# Reading the interface between a minibinder and an EAL domain

The starting design is a 93-residue minibinder that lays one strand alongside a strand of its target, an EAL domain-containing protein from Enterobacteriaceae. All structures and binding outcomes here are computed rather than measured.

Target sequence: MLTGYKFESIRALRSEHVIAWEVLSTALPHVDLEDYFCSMPATQRKAHFFAQLRHAMFCEAGDKYYLNATTDLLLETDFLDRLKEETPSPERLAVEVTDLYRLVHLDDTQSRTLRTCIATLHRWGIEVWADDVCEDILPDLLASQIRFCGVKIDKHTFWGGRTEREKFLQLTRQCKRLASKVLIEGIETAGDFALARSSAADYGQGYLWGRP

Starting design: GKKFGEFSEVVEYDKEDRVITLIITGDNGAYMEQSFNKSEFTNENAERIVRSFVRSFEGMYQDMYGDLSKKQLENLEKIEESMVEEVLEILKR

Modelled complex:
Amino acid sequence: MLTGYKFESIRALRSEHVIAWEVLSTALPHVDLEDYFCSMPATQRKAHFFAQLRHAMFCEAGDKYYLNATTDLLLETDFLDRLKEETPSPERLAVEVTDLYRLVHLDDTQSRTLRTCIATLHRWGIEVWADDVCEDILPDLLASQIRFCGVKIDKHTFWGGRTEREKFLQLTRQCKRLASKVLIEGIETAGDFALARSSAADYGQGYLWGRP
Amino acid sequence: GKKFGEFSEVVEYDKEDRVITLIITGDNGAYMEQSFNKSEFTNENAERIVRSFVRSFEGMYQDMYGDLSKKQLENLEKIEESMVEEVLEILKR
Repeated sequence: MLTGYKFESIRALRSEHVIAWEVLSTALPHVDLEDYFCSMPATQRKAHFFAQLRHAMFCEAGDKYYLNATTDLLLETDFLDRLKEETPSPERLAVEVTDLYRLVHLDDTQSRTLRTCIATLHRWGIEVWADDVCEDILPDLLASQIRFCGVKIDKHTFWGGRTEREKFLQLTRQCKRLASKVLIEGIETAGDFALARSSAADYGQGYLWGRP
Repeated sequence: GKKFGEFSEVVEYDKEDRVITLIITGDNGAYMEQSFNKSEFTNENAERIVRSFVRSFEGMYQDMYGDLSKKQLENLEKIEESMVEEVLEILKR
């Protein structure tokens, strides 16, 4: 069972300043959050997204918030209308798409709908980011013709770069070809920070700056 | 932090990062945390921001745990007042 919400900072790598916050849910210690969300029905996942949105947007203060969404949520026919109604300051919102490995399973109509949805969000000033990017999904992202504002490289991919430095640096350059903004997750040590700063990435998050 | 009935509040200030964090917890495990750049707060808006955060906690609580009693709402009003005082003290720095 979920117990509430918390925020993780997102930092500019050059300045280390906080530029945004990722909205995360909390649960009791015995709850496996991955299992919990995987078993959640689509209607409850939708309700949860909008609950997080309401929490993040509870005041008109100017901070930017990143929310996680799945492709099926973006494909829902009423999603755009509801989001427009419930987001008074769209420029303060970014949406991370967490299940892009599913792109190969979309038919042509779904692919066009998803691409149109993302373009519409961008027109409203809402950034849309590709989450959990690794080398394996890059061809699928390119083939999708979806224009993402940013790319988030997951922590396990980044940690592989601790021992395969040049391979990781090349991945960040490839990500910059997909999107103008690149974020590295899982920055925990000064050595991690040095690696991230030497890459093509722009932003980071991780234990180095905040509590797990 | 300070306890008011089954609810506790914490206001944290990270001087290095210039971040203020508001936290409310409940004995039953309820938890809400939000962080702000210190520059988002002013003496004029601190009460409004904290009140909005407490109202957000109330909404979350009702969604996940059910209706809040009158006593619980009174304790959250005390939390609101306590958090405002703590934020204003941080802003004096």

In the binder's fourth strand, Tyr31 and Glu33 form backbone hydrogen bonds with the target strand carrying Thr3 and Tyr5. From the binder's first helix, Met60 and Met64 rest against that same target strand, while Ser56 meets His55 and Phe58 on a target helix.

Each mutant is compared with the parent sequence, the best design so far.

## 1. M32L

Is M32L a predicted upgrade over the parent sequence for binding?

Result: No, it is a sideways move in the prediction and is not kept. On the binder's fourth strand, Met32 contacts target Tyr5 and His55. Leucine retains only Tyr5, suggesting that the reach to His55 is dispensable here.

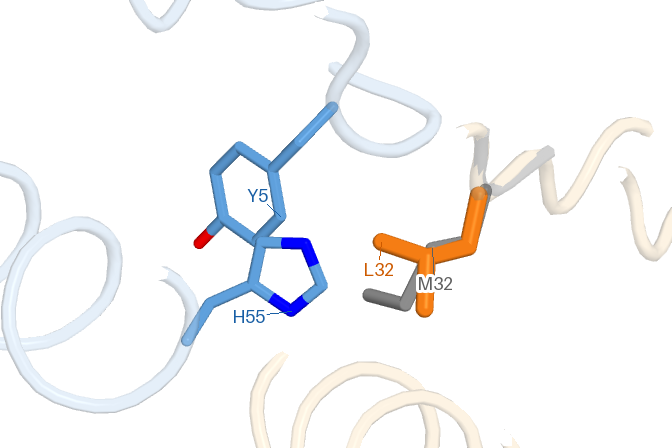
M32L, with the old side chain in gray, the new one in orange, and target Tyr5 and His55 in blue. In every panel, a dashed line is a polar contact in that particular model; the text goes by what most predictions agree on, which may be fewer bonds.

## 2. E33N

Does E33N improve the modelled fit to the target?

Result: No, predicted binding is about the same, so the parent sequence stays. Asparagine preserves the backbone pairing with target Tyr5 and the contact with Lys6. It adds a hydrogen bond to the backbone of target Phe7, without evident benefit.

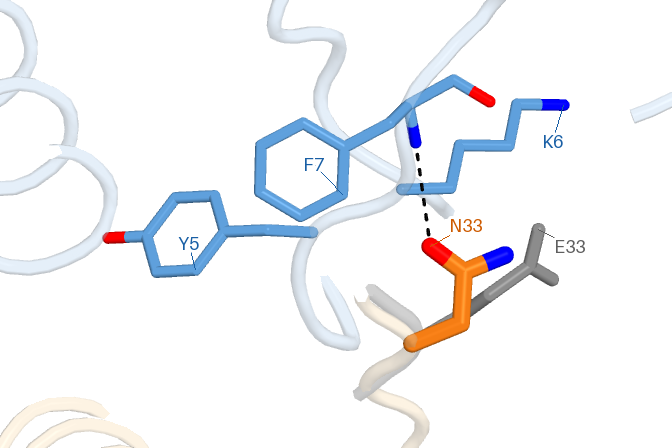
E33N beside target Tyr5, Lys6 and Phe7.

## 3. Y65S

Is the effect of Y65S on predicted affinity enhancing, neutral or detrimental?

Result: Detrimental, and the edit is dropped. Tyr65, on the binder's helix, only grazes target Leu2 and Thr3, yet the serine mutant cannot be placed reliably on the target. Such faint contacts do not explain the loss.

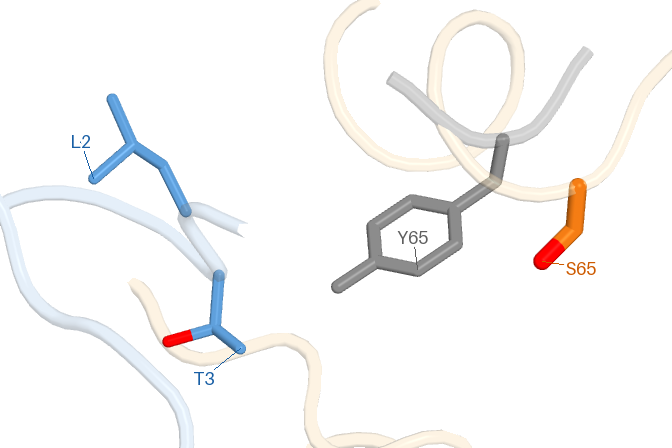
Y65S near target Leu2 and Thr3.

## 4. M32G

How does M32G change predicted binding?

Result: It erodes predicted binding severely, so Met32 stays. Glycine removes the side chain that meets target Tyr5 and His55, and no dependable arrangement of the complex emerges. Since leucine is tolerated, the likely causes are lost packing and a more flexible strand.

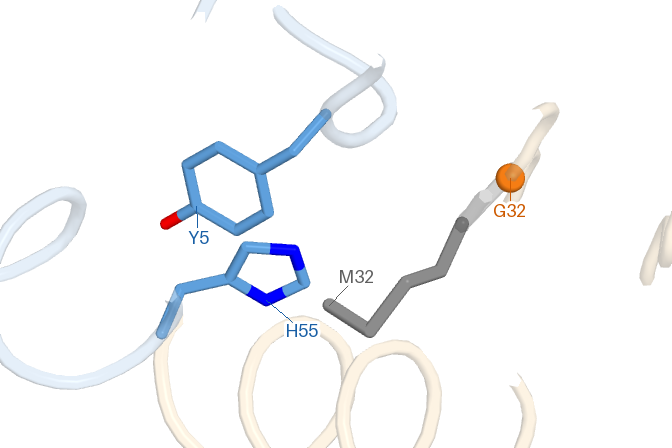
M32G with target Tyr5 and His55.

## 5. Y31S

Would Y31S count as affinity-maturing in the model?

Result: No, predicted affinity stays flat, and Tyr31 remains. Serine keeps the backbone bonds to target Thr3 and Tyr5 and replaces packing against Thr26 with a hydrogen bond. The binder shifts, gaining contacts with target Phe7 and Trp21 but losing its salt bridge to Arg11. These changes may offset one another.

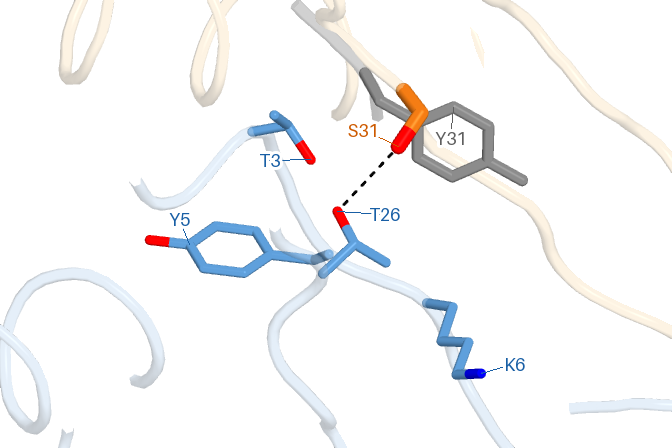
Y31S among target Thr3, Tyr5, Lys6 and Thr26.

## 6. E33Y

Should I expect E33Y to leave binding intact, or change it?

Result: Expect a change for the worse, so Glu33 stays. Glutamate pairs through its backbone with target Tyr5 and lies against Lys6, whereas the tyrosine mutant's placement is uncertain. Neutral asparagine is tolerated, so the ring's bulk is a likelier cause than the lost charge.

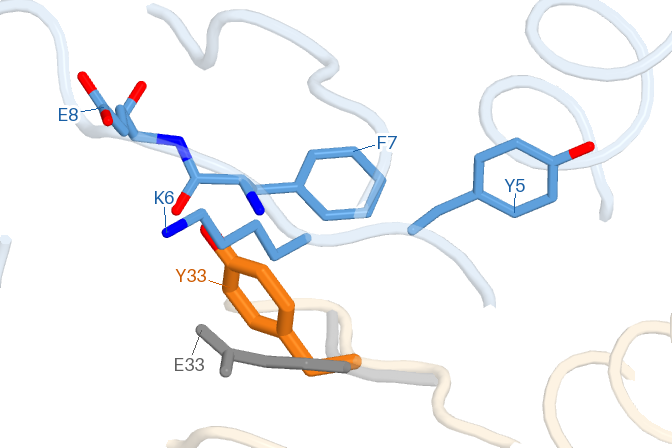
E33Y laid onto the parent's pose, with target Tyr5, Lys6, Phe7 and Glu8.

## 7. M60E

Is M60E an upgrade in computed binding?

Result: No, it is a large predicted downgrade and is discarded. Met60 reaches from the binder's helix to cover target Gly4 and Tyr5. With glutamate, no convincing complex is predicted, plausibly because burying a charge against this patch is costly.

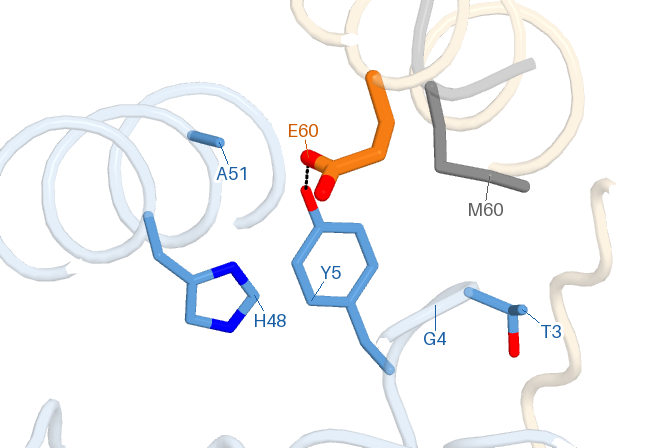
M60E with target Thr3, Gly4, Tyr5, His48 and Ala51.

## 8. Q34L

Does Q34L improve complementarity at the modelled interface?

Result: No, predicted binding worsens, and Gln34 is retained. This strand residue leans on target Phe7 and hydrogen-bonds to the target's own Tyr65. Leucine's side chain cannot make that bond, which may matter, though the mutant's position is too uncertain to tell.

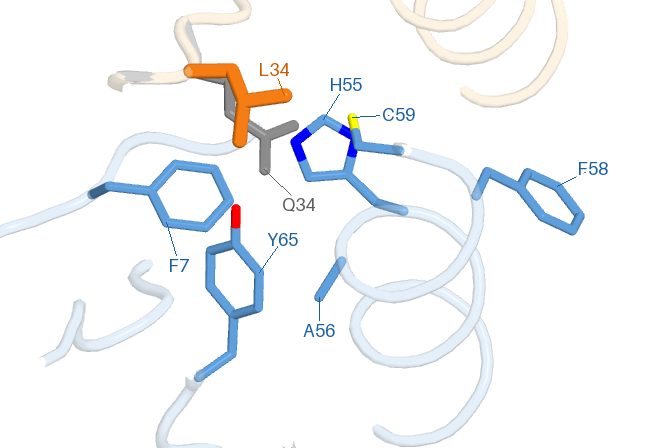
Q34L among target Phe7, His55, Phe58 and Tyr65.

## 9. G59F

How would you classify G59F for predicted affinity: enhancing, neutral or detrimental?

Result: Strongly enhancing, and this mutant becomes the parent sequence. Gly59, in the binder's helix, has no consistent target contact, while phenylalanine nestles against target Arg54, His55 and Phe58. Its ring probably fills an empty space between the two helices.

The binder also shifts. Its Met32 and Glu33 gain contacts with target Phe7, its Gln34 reaches target Trp21, and its Asp17 loses a salt bridge to target Arg11.

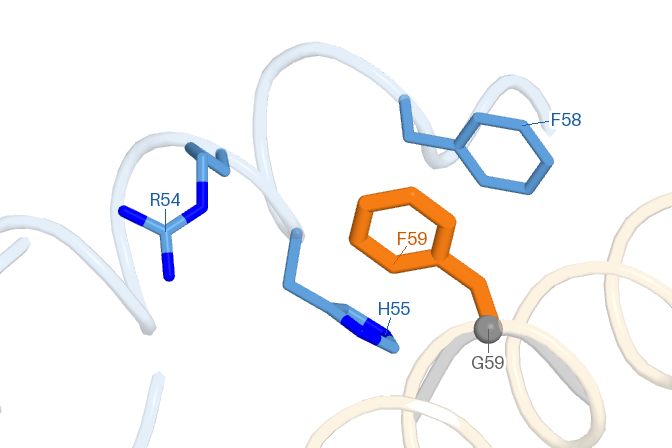
G59F with target Arg54, His55 and Phe58, the old binder laid onto the new pose.

## 10. D17R

Briefly, what does D17R do to predicted binding?

Result: It boosts predicted binding and joins G59F in the parent sequence. Asp17, in a binder loop, now only brushes target Leu208. Arginine lies against that leucine and hydrogen-bonds to the backbone of target Tyr207, so its length and hydrogen-bond donors appear to suit this target loop. Binder Thr21 and Ile23 also gain contact with target Arg211, though some contacts elsewhere lapse.

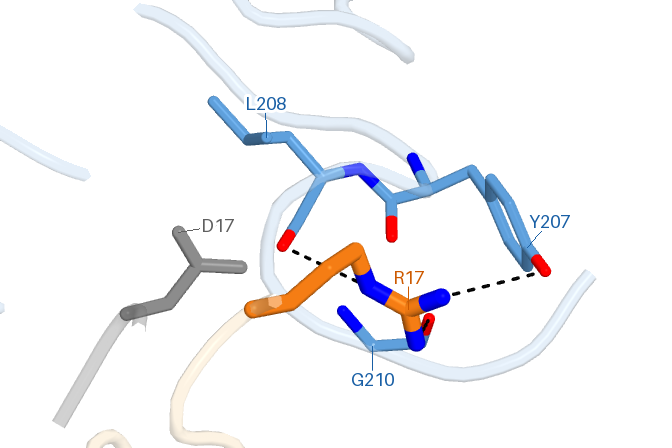
D17R beside target Tyr207, Leu208 and Gly210.

## 11. D63E

Would D63E be expected to mature affinity?

Result: No, computed affinity stays level, and Asp63 remains. Either acid forms a salt bridge from the binder's helix to target Arg54, so the extra length seems to add little.

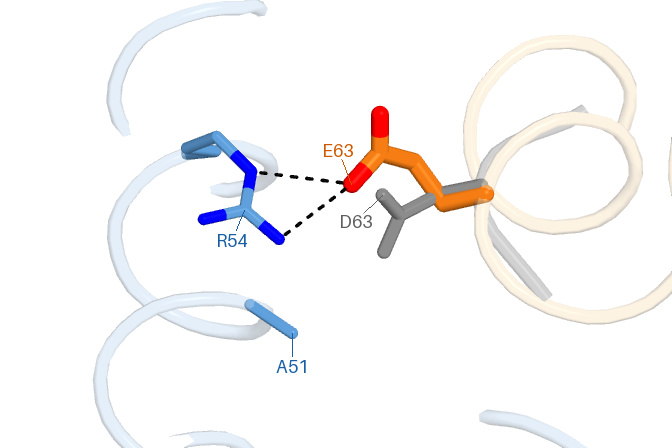
D63E near target Ala51 and Arg54.

## 12. M64F

Should I expect M64F to preserve binding or alter it?

Result: Expect binding to stay much as it is, so the edit is not adopted. Met64, on the binder's helix, covers target Leu2, Thr3 and Gly4. Phenylalanine also reaches target Tyr5, while binder Tyr31 loses its packing against target Thr3. Either large hydrophobic side chain appears to serve.

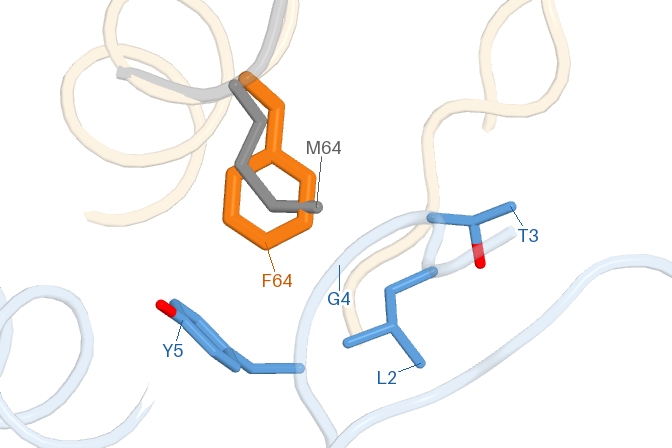
M64F against target Leu2, Thr3, Gly4 and Tyr5.

## 13. S35H

Is S35H a predicted upgrade over the parent sequence?

Result: No, it is a steep predicted downgrade, so Ser35 stays. This small strand residue skims target Phe7, Trp21 and the loop from Trp209 to Arg211. Histidine presses against target Gly210 and Arg211, while binder Glu33 loses its packing with Arg211 and binder Arg48 loses a salt bridge to target Glu60. The ring may crowd out more useful interactions.

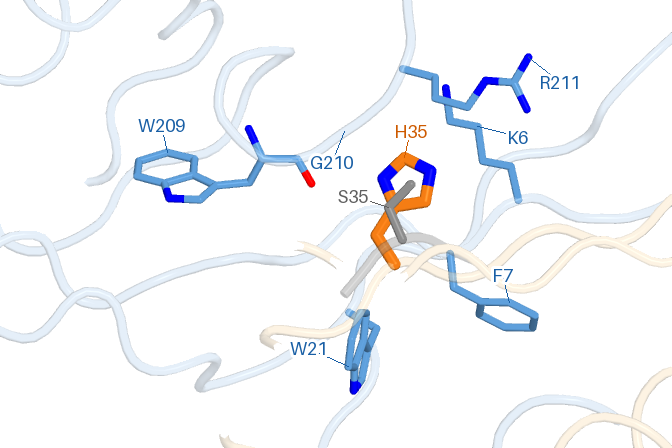
S35H among target Lys6, Phe7, Trp21, Trp209, Gly210 and Arg211.

## 14. N37L

Does N37L improve the modelled complementarity with the target?

Result: Yes, predicted binding improves, and the edit enters the parent sequence. Asn37, on the binder's fourth strand, makes only glancing contact with target Arg11 and Glu16. Leucine settles against target Arg11 and Trp209, probably matching the nonpolar surfaces of the arginine's stem and the tryptophan's ring.

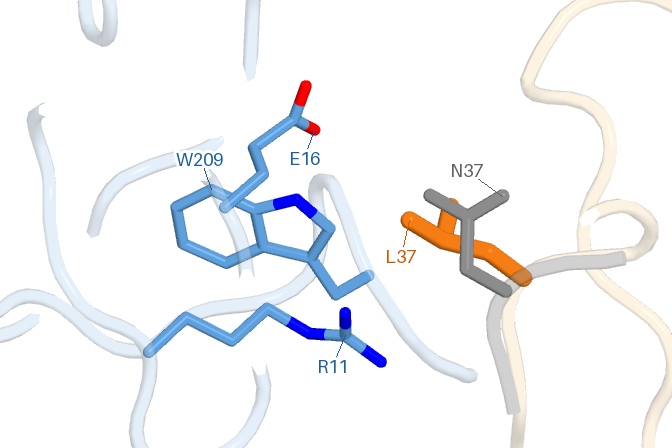
N37L with target Arg11, Glu16 and Trp209.

## 15. M32R

Is M32R enhancing, neutral or detrimental for computed affinity?

Result: Neutral, and the parent sequence stands. Arginine contacts target Tyr5 and Phe7, just as methionine now does. Binder Ser52 and Ser56 gain hydrogen bonds to target Glu60 and His55, respectively, without a clear payoff. Together with leucine and glycine, this suggests that position 32 needs a substantial carbon chain but tolerates different tips.

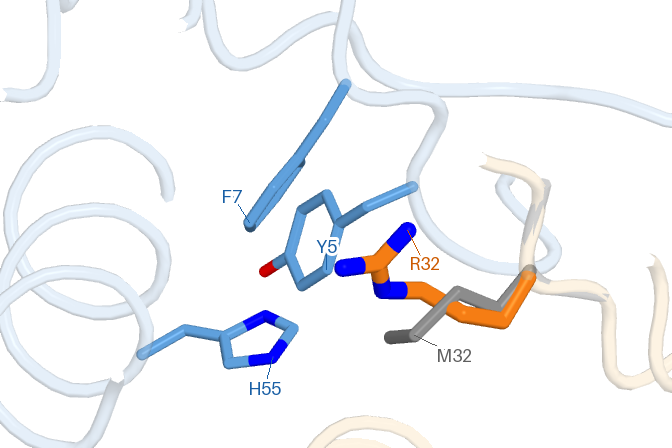
M32R beside target Tyr5, Phe7 and His55.

## What this target wants from a binder

The best design carries G59F, D17R and N37L. Its interface is modelled with confidence, and its predicted binding is far better than that of the starting design.

Final design: GKKFGEFSEVVEYDKERRVITLIITGDNGAYMEQSFLKSEFTNENAERIVRSFVRSFEFMYQDMYGDLSKKQLENLEKIEESMVEEVLEILKR

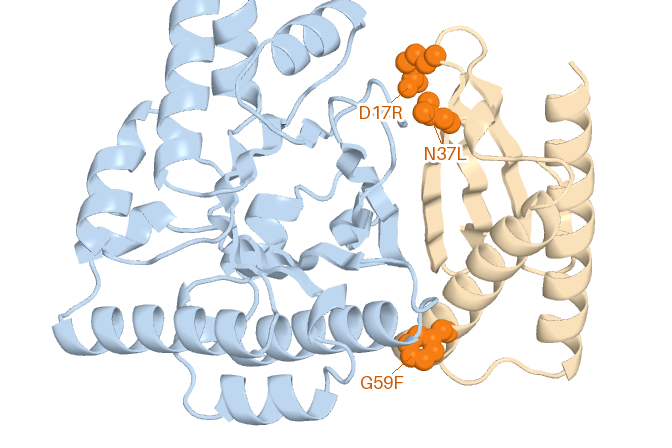
The whole final complex, with the target in pale blue, the binder in pale orange, and the side chains changed by D17R, N37L and G59F as orange spheres.

The predictions favor a binder strand paired with target Thr3, Tyr5 and Phe7. Along it, they prefer a sizeable side chain at 32, glutamate or asparagine at 33, glutamine over leucine at 34, a small residue at 35, and leucine at 37 against target Arg11 and Trp209.

On the binder's helix, they favor an aromatic ring at 59 against target Arg54, His55 and Phe58, the largest single gain. Methionine at 60, a large hydrophobic residue at 64 and tyrosine at 65 cover the target's first few residues, and either acid at 63 pairs with target Arg54. With Phe59 in place, arginine at binder position 17 suits the target loop around Leu208.

The predictions argue against glycine at 32, bulky rings at 33 or 35, leucine at 34, a negative charge at 60 and serine at 65.